The target is a lysozyme from the Telluria group, possibly a single domain of it.

Target sequence: MRLLYNFALILSTEGRRALRQREGLLGYYEVSRPGMTPDQVEAAFDLSVRSAERAVQRQVSHHPLTQAQFDALVSYTYNLGAGGAMLVLRRIDCGDFDGAADAMLRNISAPVEGRLMPHAGLAARRKEESAPFRA

Starting nanobody, numbered sequentially along the chain: QVQLQESGGGLVQAGGSLRLSCAASGSDVSSYAMGWYRQAPGKEREFVAGINRRGNTTYADSVKGRFTISRDNDTVYLQMNSLKPEDTAVYYCAAVLVRSGNSLDATVYWGQGTQVTVSS

All the structures and changes in binding described here are computed predictions, and none has been measured.

## Mutant 1: R54Y

In the R54Y mutant, the predicted interaction with the target is weakened. The binder's Arg54, in CDR2, rests against the target's Ile10 and Arg50 and forms a salt bridge with its Glu53. Tyrosine would remove the like-charge pairing with Arg50, but it cannot make the salt bridge, which may matter more. The mutant has no reliable modelled placement to check this against, and the starting design remains the current lead.

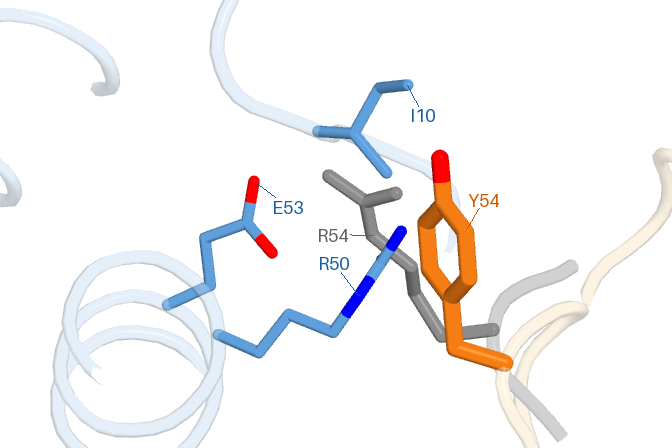
R54Y beside target Ile10, Arg50 and Glu53, with the old side chain gray, the new one orange and the target's residues blue. Throughout, dashed lines are the polar contacts of just the one model drawn; the text goes by what most predictions agree on, which may be fewer bonds.

## Mutant 2: G50E and T58F

G50E with T58F appears to impair predicted binding severely. In CDR2, Gly50 only grazes the target's Leu4 and Phe7, while Thr58 hydrogen-bonds to target Arg2 and lies against it and Phe7. Glutamate could push a charge into a hydrophobic spot, and phenylalanine could be too bulky. With no trustworthy complex and two simultaneous changes, neither can be singled out, and both are dropped.

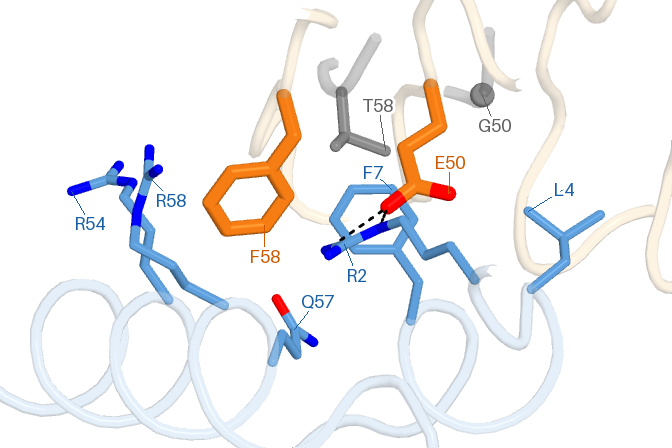
G50E and T58F with target Arg2, Leu4, Phe7, Arg54, Gln57 and Arg58.

## Mutant 3: A33G and N102A

With A33G and N102A, predicted binding is essentially unaffected. Ala33 in CDR1 sits against the target's Phe7 and Ala8, whereas glycine only brushes Leu4 and Ala8. Position 102 in CDR3 skims target Thr66 and Ala68 with either side chain. The binder's Tyr37 gains a hydrogen bond to the backbone of target Leu4, perhaps offsetting the lost methyl group. The current lead stays.

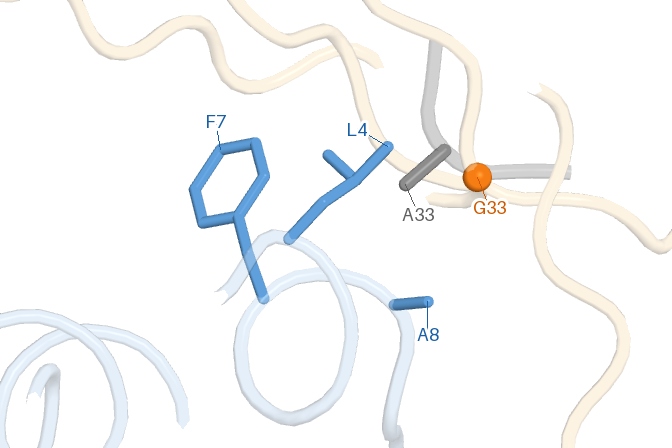
A33G with target Leu4, Phe7 and Ala8.

## Mutant 4: V96G and L104I

Built from the current lead, the V96G/L104I mutant is predicted to be much the weaker binder. Both positions are in CDR3, where Val96 contacts the target's Leu4 and Tyr5 and Leu104 contacts its Pro64. Glycine removes a hydrophobic side chain and adds flexibility, while isoleucine moves the branch closer to the backbone. Either could hurt, and the mutant gives no dependable structure to inspect. Neither is kept.

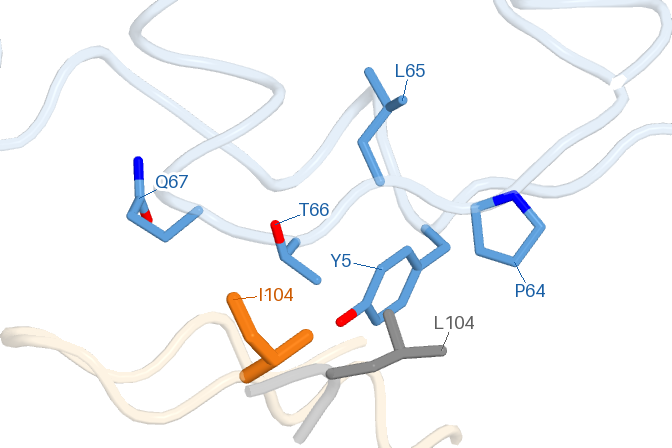
L104I, with the mutant laid onto the earlier design's pose, near target Tyr5, Pro64, Leu65, Thr66 and Gln67.

## Mutant 5: N52I and T58D

N52I and T58D in the binder greatly weaken predicted binding. Asn52 in CDR2 leans on the target's Phe7 and hydrogen-bonds to its backbone, a bond an isoleucine side chain cannot make. Aspartate at 58 might look like a partner for target Arg2, but it would also put a charge beside the Phe7 ring. The placement is too uncertain to test either idea, and the pair is discarded.

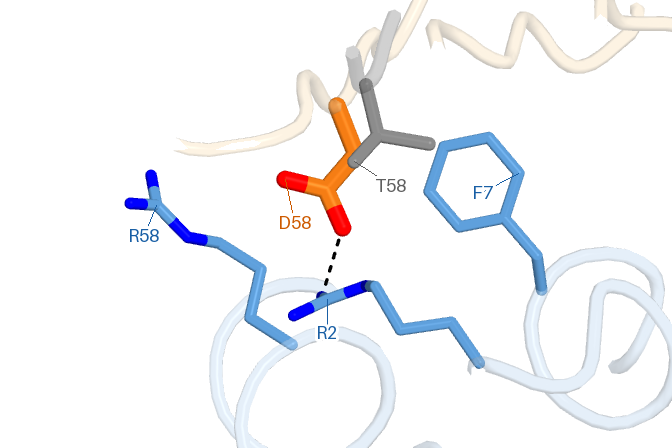
T58D with target Arg2, Phe7 and Arg58.

## Mutant 6: T58I

Checked in silico, T58I looks like a large upgrade in binding. Isoleucine gives up threonine's hydrogen bond to target Arg2, but still lies against Arg2 and Phe7 and now reaches the target's Arg58. In the binder's framework, Tyr37 gains a hydrogen bond to the backbone of target Leu4, and Arg45 meets target Met1. The backbone bond from binder Tyr59 to Arg2 is lost.

Isoleucine keeps threonine's branched shape with more nonpolar surface, which plausibly suits an aromatic ring and the aliphatic stems of arginines. This mutant becomes the current lead.

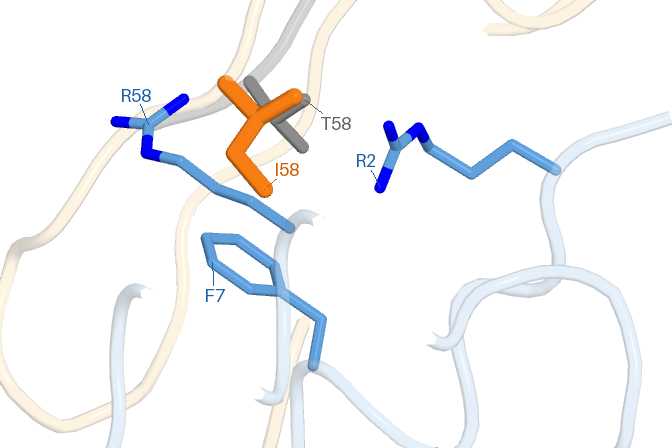
T58I with target Arg2, Phe7 and Arg58.

## Mutant 7: A33G

In the A33G mutant, the modelled interaction is greatly weakened. Ala33 now nestles against the target's Leu4, Phe7 and Ala8, and glycine keeps only faint contact with Leu4 and Ala8. The binder's Arg53 loses its hydrogen bond to the Ala8 backbone, and its Thr57 and Ile58 let go of target Arg58. Binder Lys64 also comes near that like-charged arginine.

New CDR3 contacts with target Tyr5 and Leu65 do not compensate. A33G was tolerated alongside N102A in the starting design, so its cost seems to depend on the surrounding sequence. Ala33 stays.

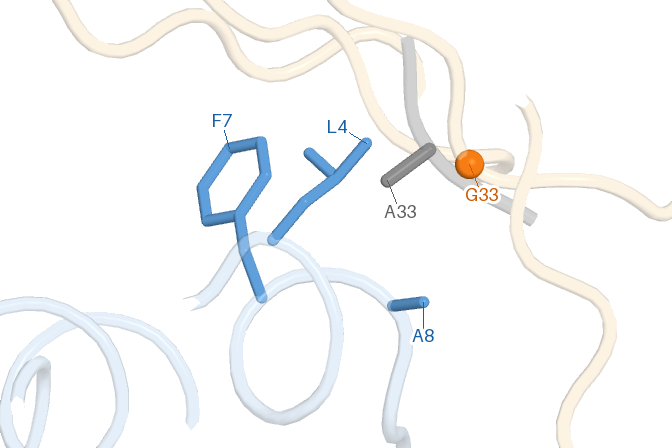
A33G with target Leu4, Phe7 and Ala8.

## Mutant 8: G50N and T57I

G50N with T57I appears to impair computed binding badly. Asn50 presses on the target's Phe7, which glycine hardly reached. In the same CDR, Thr57 had a backbone hydrogen bond to target Arg58, while Ile57 merely grazes the target's Phe7 and Arg54.

The whole binder shifts, breaking the bonds from its Tyr37 to the Arg2 and Leu4 backbone and from its Arg53 to the Ala8 backbone. Crowding at position 50 would fit both this result and mutant 2, though neither isolates it. The current lead is unchanged.

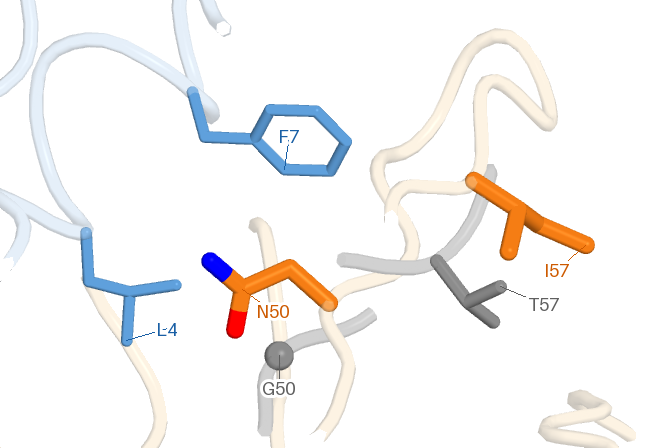
G50N and T57I with target Leu4 and Phe7.

## Mutant 9: A33V and V96W

With A33V and V96W, predicted binding suffers heavily. The binder's Ala33 and Val96 both touch the target's Leu4 and Ala8, and Ala33 also touches Phe7. Enlarging two side chains that share one patch could easily overfill it, but there is no credible complex to show this. Both are dropped.

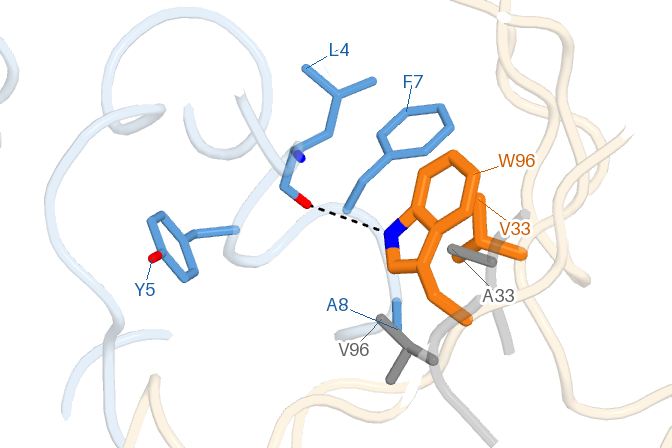
A33V and V96W with target Leu4, Tyr5, Phe7 and Ala8.

## Mutant 10: G35S

Made from the current lead, the G35S mutant is expected to bind far more weakly. Gly35, at the end of CDR1, lightly touches target Leu4, while serine lightly touches Phe7 instead. The binder loses Tyr37's bond to the Leu4 backbone, Arg53's bond to the Ala8 backbone and Phe47's contact with Arg2. Its Ser103 does gain a hydrogen bond to target Asn6.

Glycine probably leaves room for Leu4, so that even a small side chain disturbs the fit. Gly35 is retained.

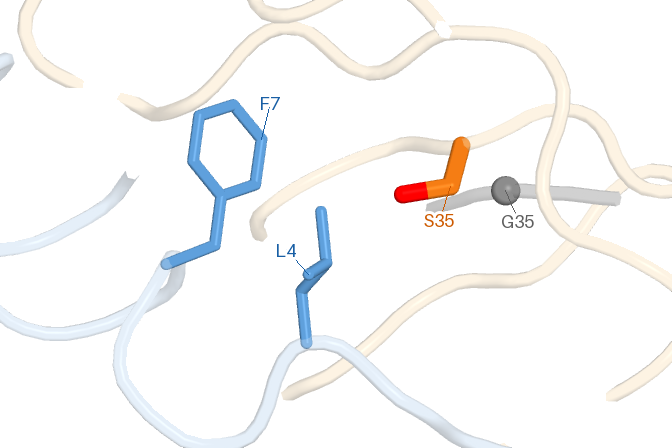
G35S with target Leu4 and Phe7.

## Mutant 11: Y32G and A106L

Y32G and A106L in the binder strengthen predicted binding. Tyr32 in CDR1 rested on target Ala8, and glycine only skims Phe7 and Ala8. In CDR3, Leu106 has less contact with target Tyr5 than alanine had. The binder's Thr57 and Ile58 also lose their hold on target Arg58.

The gain shows up at binder Leu104, which now settles against the target's Tyr5 and Ala8. Removing the tyrosine ring may make room for it, or Leu106 may reshape the loop. The two cannot be separated, and both go into the new current lead.

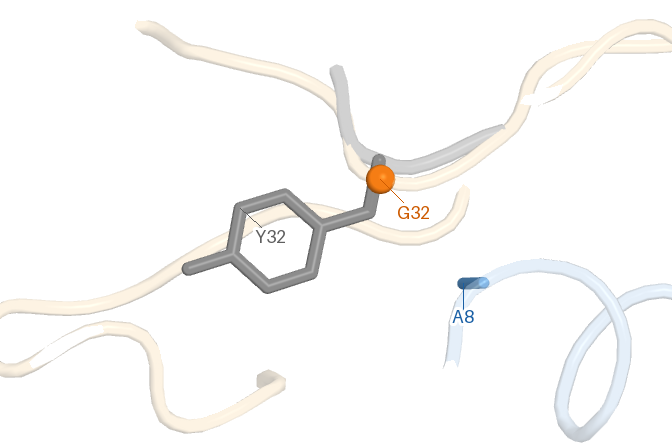
Y32G with target Ala8.

## Mutant 12: I58T

Checked in silico, the reversion I58T looks like a wash. Threonine keeps the contact with target Phe7 and swaps nonpolar contact with Arg2 for a hydrogen bond. The backbone bond from binder Tyr59 to Arg2 returns too.

Isoleucine's earlier advantage therefore depends on context. It no longer reaches target Arg58 in the current lead, which may be why the two are now level. Ile58 is kept.

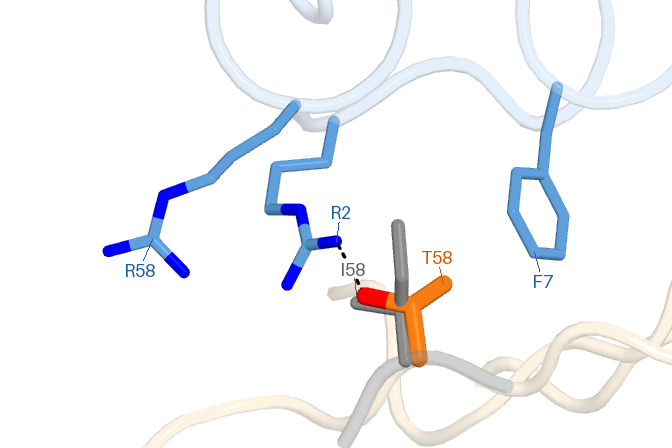
I58T with target Arg2, Phe7 and Arg58.

## Mutant 13: N52S and R53M

In the N52S/R53M mutant, the predicted interaction is sharply weakened. In CDR2, Ser52 still touches target Phe7 and Met53 still touches Ile10, but the hydrogen bonds to the Phe7 and Ala8 backbone are both gone. Binder Leu104 also leaves Tyr5 and Ala8, and Ala33 leaves Leu4.

Renewed contacts with target Leu4 through Phe47, and with target Arg58 through Thr57 and Ile58, fall short. The backbone bonds probably hold this target loop in register, although their separate worth is unknown. Neither substitution is kept.

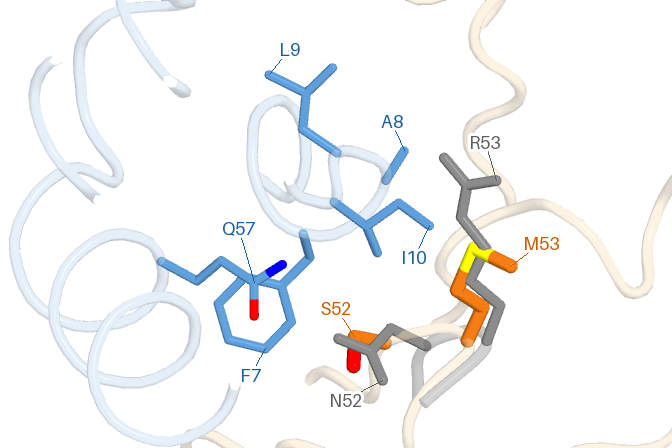
N52S and R53M with target Phe7, Ala8, Leu9, Ile10 and Gln57.

## Mutant 14: I58V and L106Y

I58V with L106Y appears to impair modelled binding severely. The shorter Val58 keeps target Phe7 but loses Arg2. Tyr106 does much more than leucine did, contacting the target's Tyr5 and Pro64 and hydrogen-bonding to Asn6 and the Leu65 backbone.

Despite these and other gains, the binder's Arg53 loses its bond to Ala8, Val96 loses contact with Ala8, and Ala33 with Leu4. Extra contacts at the edge seem a poor trade for a loosened centre, whichever substitution causes it. The current lead stands.

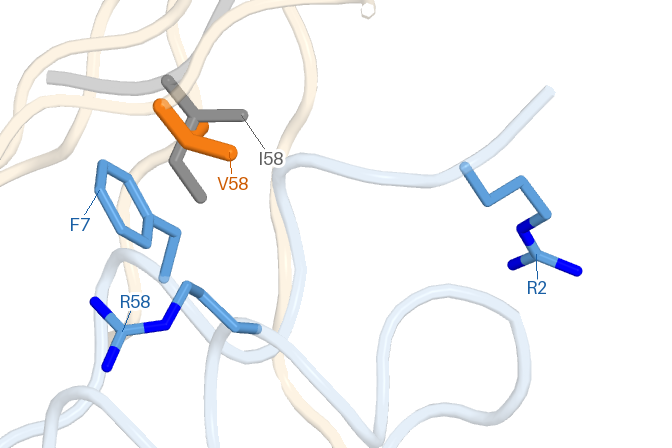
I58V with target Arg2, Phe7 and Arg58.

## Mutant 15: L104W

With L104W, predicted binding suffers. Leu104 fits against the target's Tyr5, Ala8 and Leu9, whereas tryptophan lies against Gln67 instead, presumably too large for the original spot. Binder Leu106 picks up Leu9 and the contacts with target Arg58 return, but Ala33 loses Leu4. Leu104 stays.

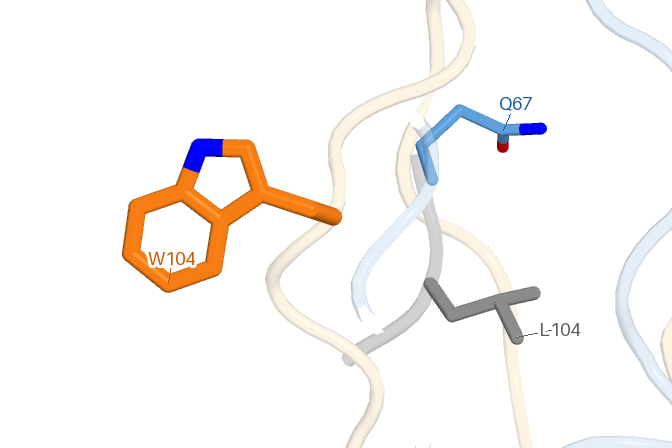
L104W near target Gln67, with the old binder laid onto the new pose.

## Mutant 16: G35A and R53Y

Built from the current lead, the G35A/R53Y mutant is predicted to be by far the weaker binder. Ala35 makes fuller contact with target Leu4 than glycine did. Tyr53 keeps the contact with Ile10 but lacks arginine's bond to the Ala8 backbone.

The binder's Val96 loses target Tyr5, and Leu104 leaves Tyr5 and Ala8 for Thr66, while the Arg58 contacts return. Mutants 10 and 13 give reason to suspect both positions, and neither substitution is carried forward.

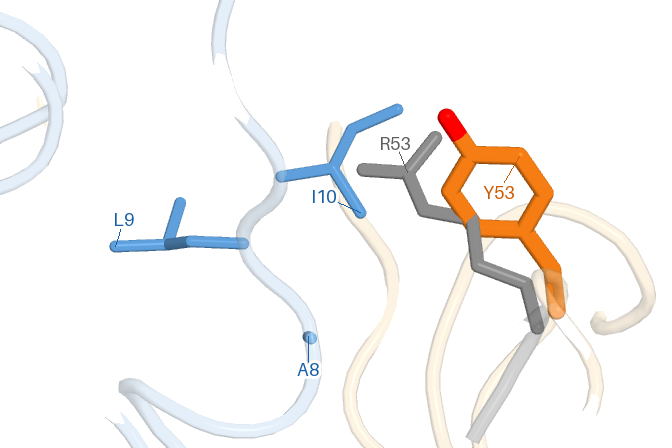
R53Y with target Ala8, Leu9 and Ile10.

## What this target wants

The best design is mutant 11, carrying Y32G, T58I and A106L, with a confidently modelled interface and far better predicted binding than the start.

Final sequence: QVQLQESGGGLVQAGGSLRLSCAASGSDVSSGAMGWYRQAPGKEREFVAGINRRGNTIYADSVKGRFTISRDNDTVYLQMNSLKPEDTAVYYCAAVLVRSGNSLDLTVYWGQGTQVTVSS

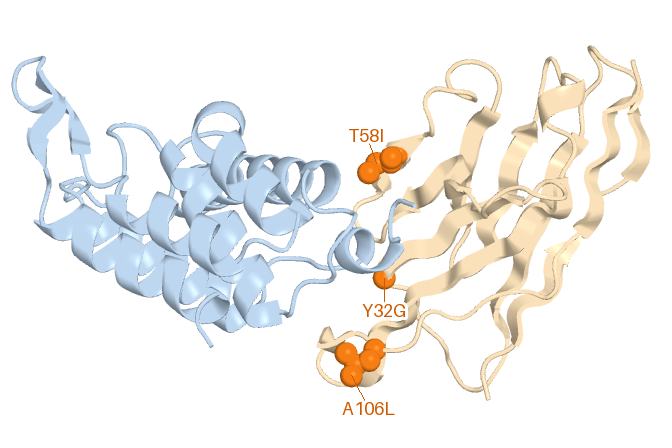
The final complex, with the target pale blue, the binder pale orange and the side chains that differ from the start as orange spheres.

The predictions favor a close fit around the target's N-terminal stretch, Met1 to Ile10. Its backbone takes hydrogen bonds from the binder's Tyr37, Asn52 and Arg53, and every modelled complex that loses the Arg53 bond fares much worse. Binder Arg54 adds a salt bridge to target Glu53, while Arg45, Phe47 and Asn56 supply further surface contact.

Against the target's Leu4, Tyr5, Phe7, Ala8 and Leu9, the favored binder residues are modest hydrophobics: Ala33, Val96 and Leu104. Position 58 suits a branched side chain, with isoleucine much better at first and threonine level with it once Gly32 and Leu106 are present. Those two are supported only as a pair.

The predictions argue against adding a side chain at Gly35 and, less certainly, at Gly50. They also disfavor tyrosine at 54, tryptophan at 104, and new peripheral contacts that come at the expense of the central backbone hydrogen bonds.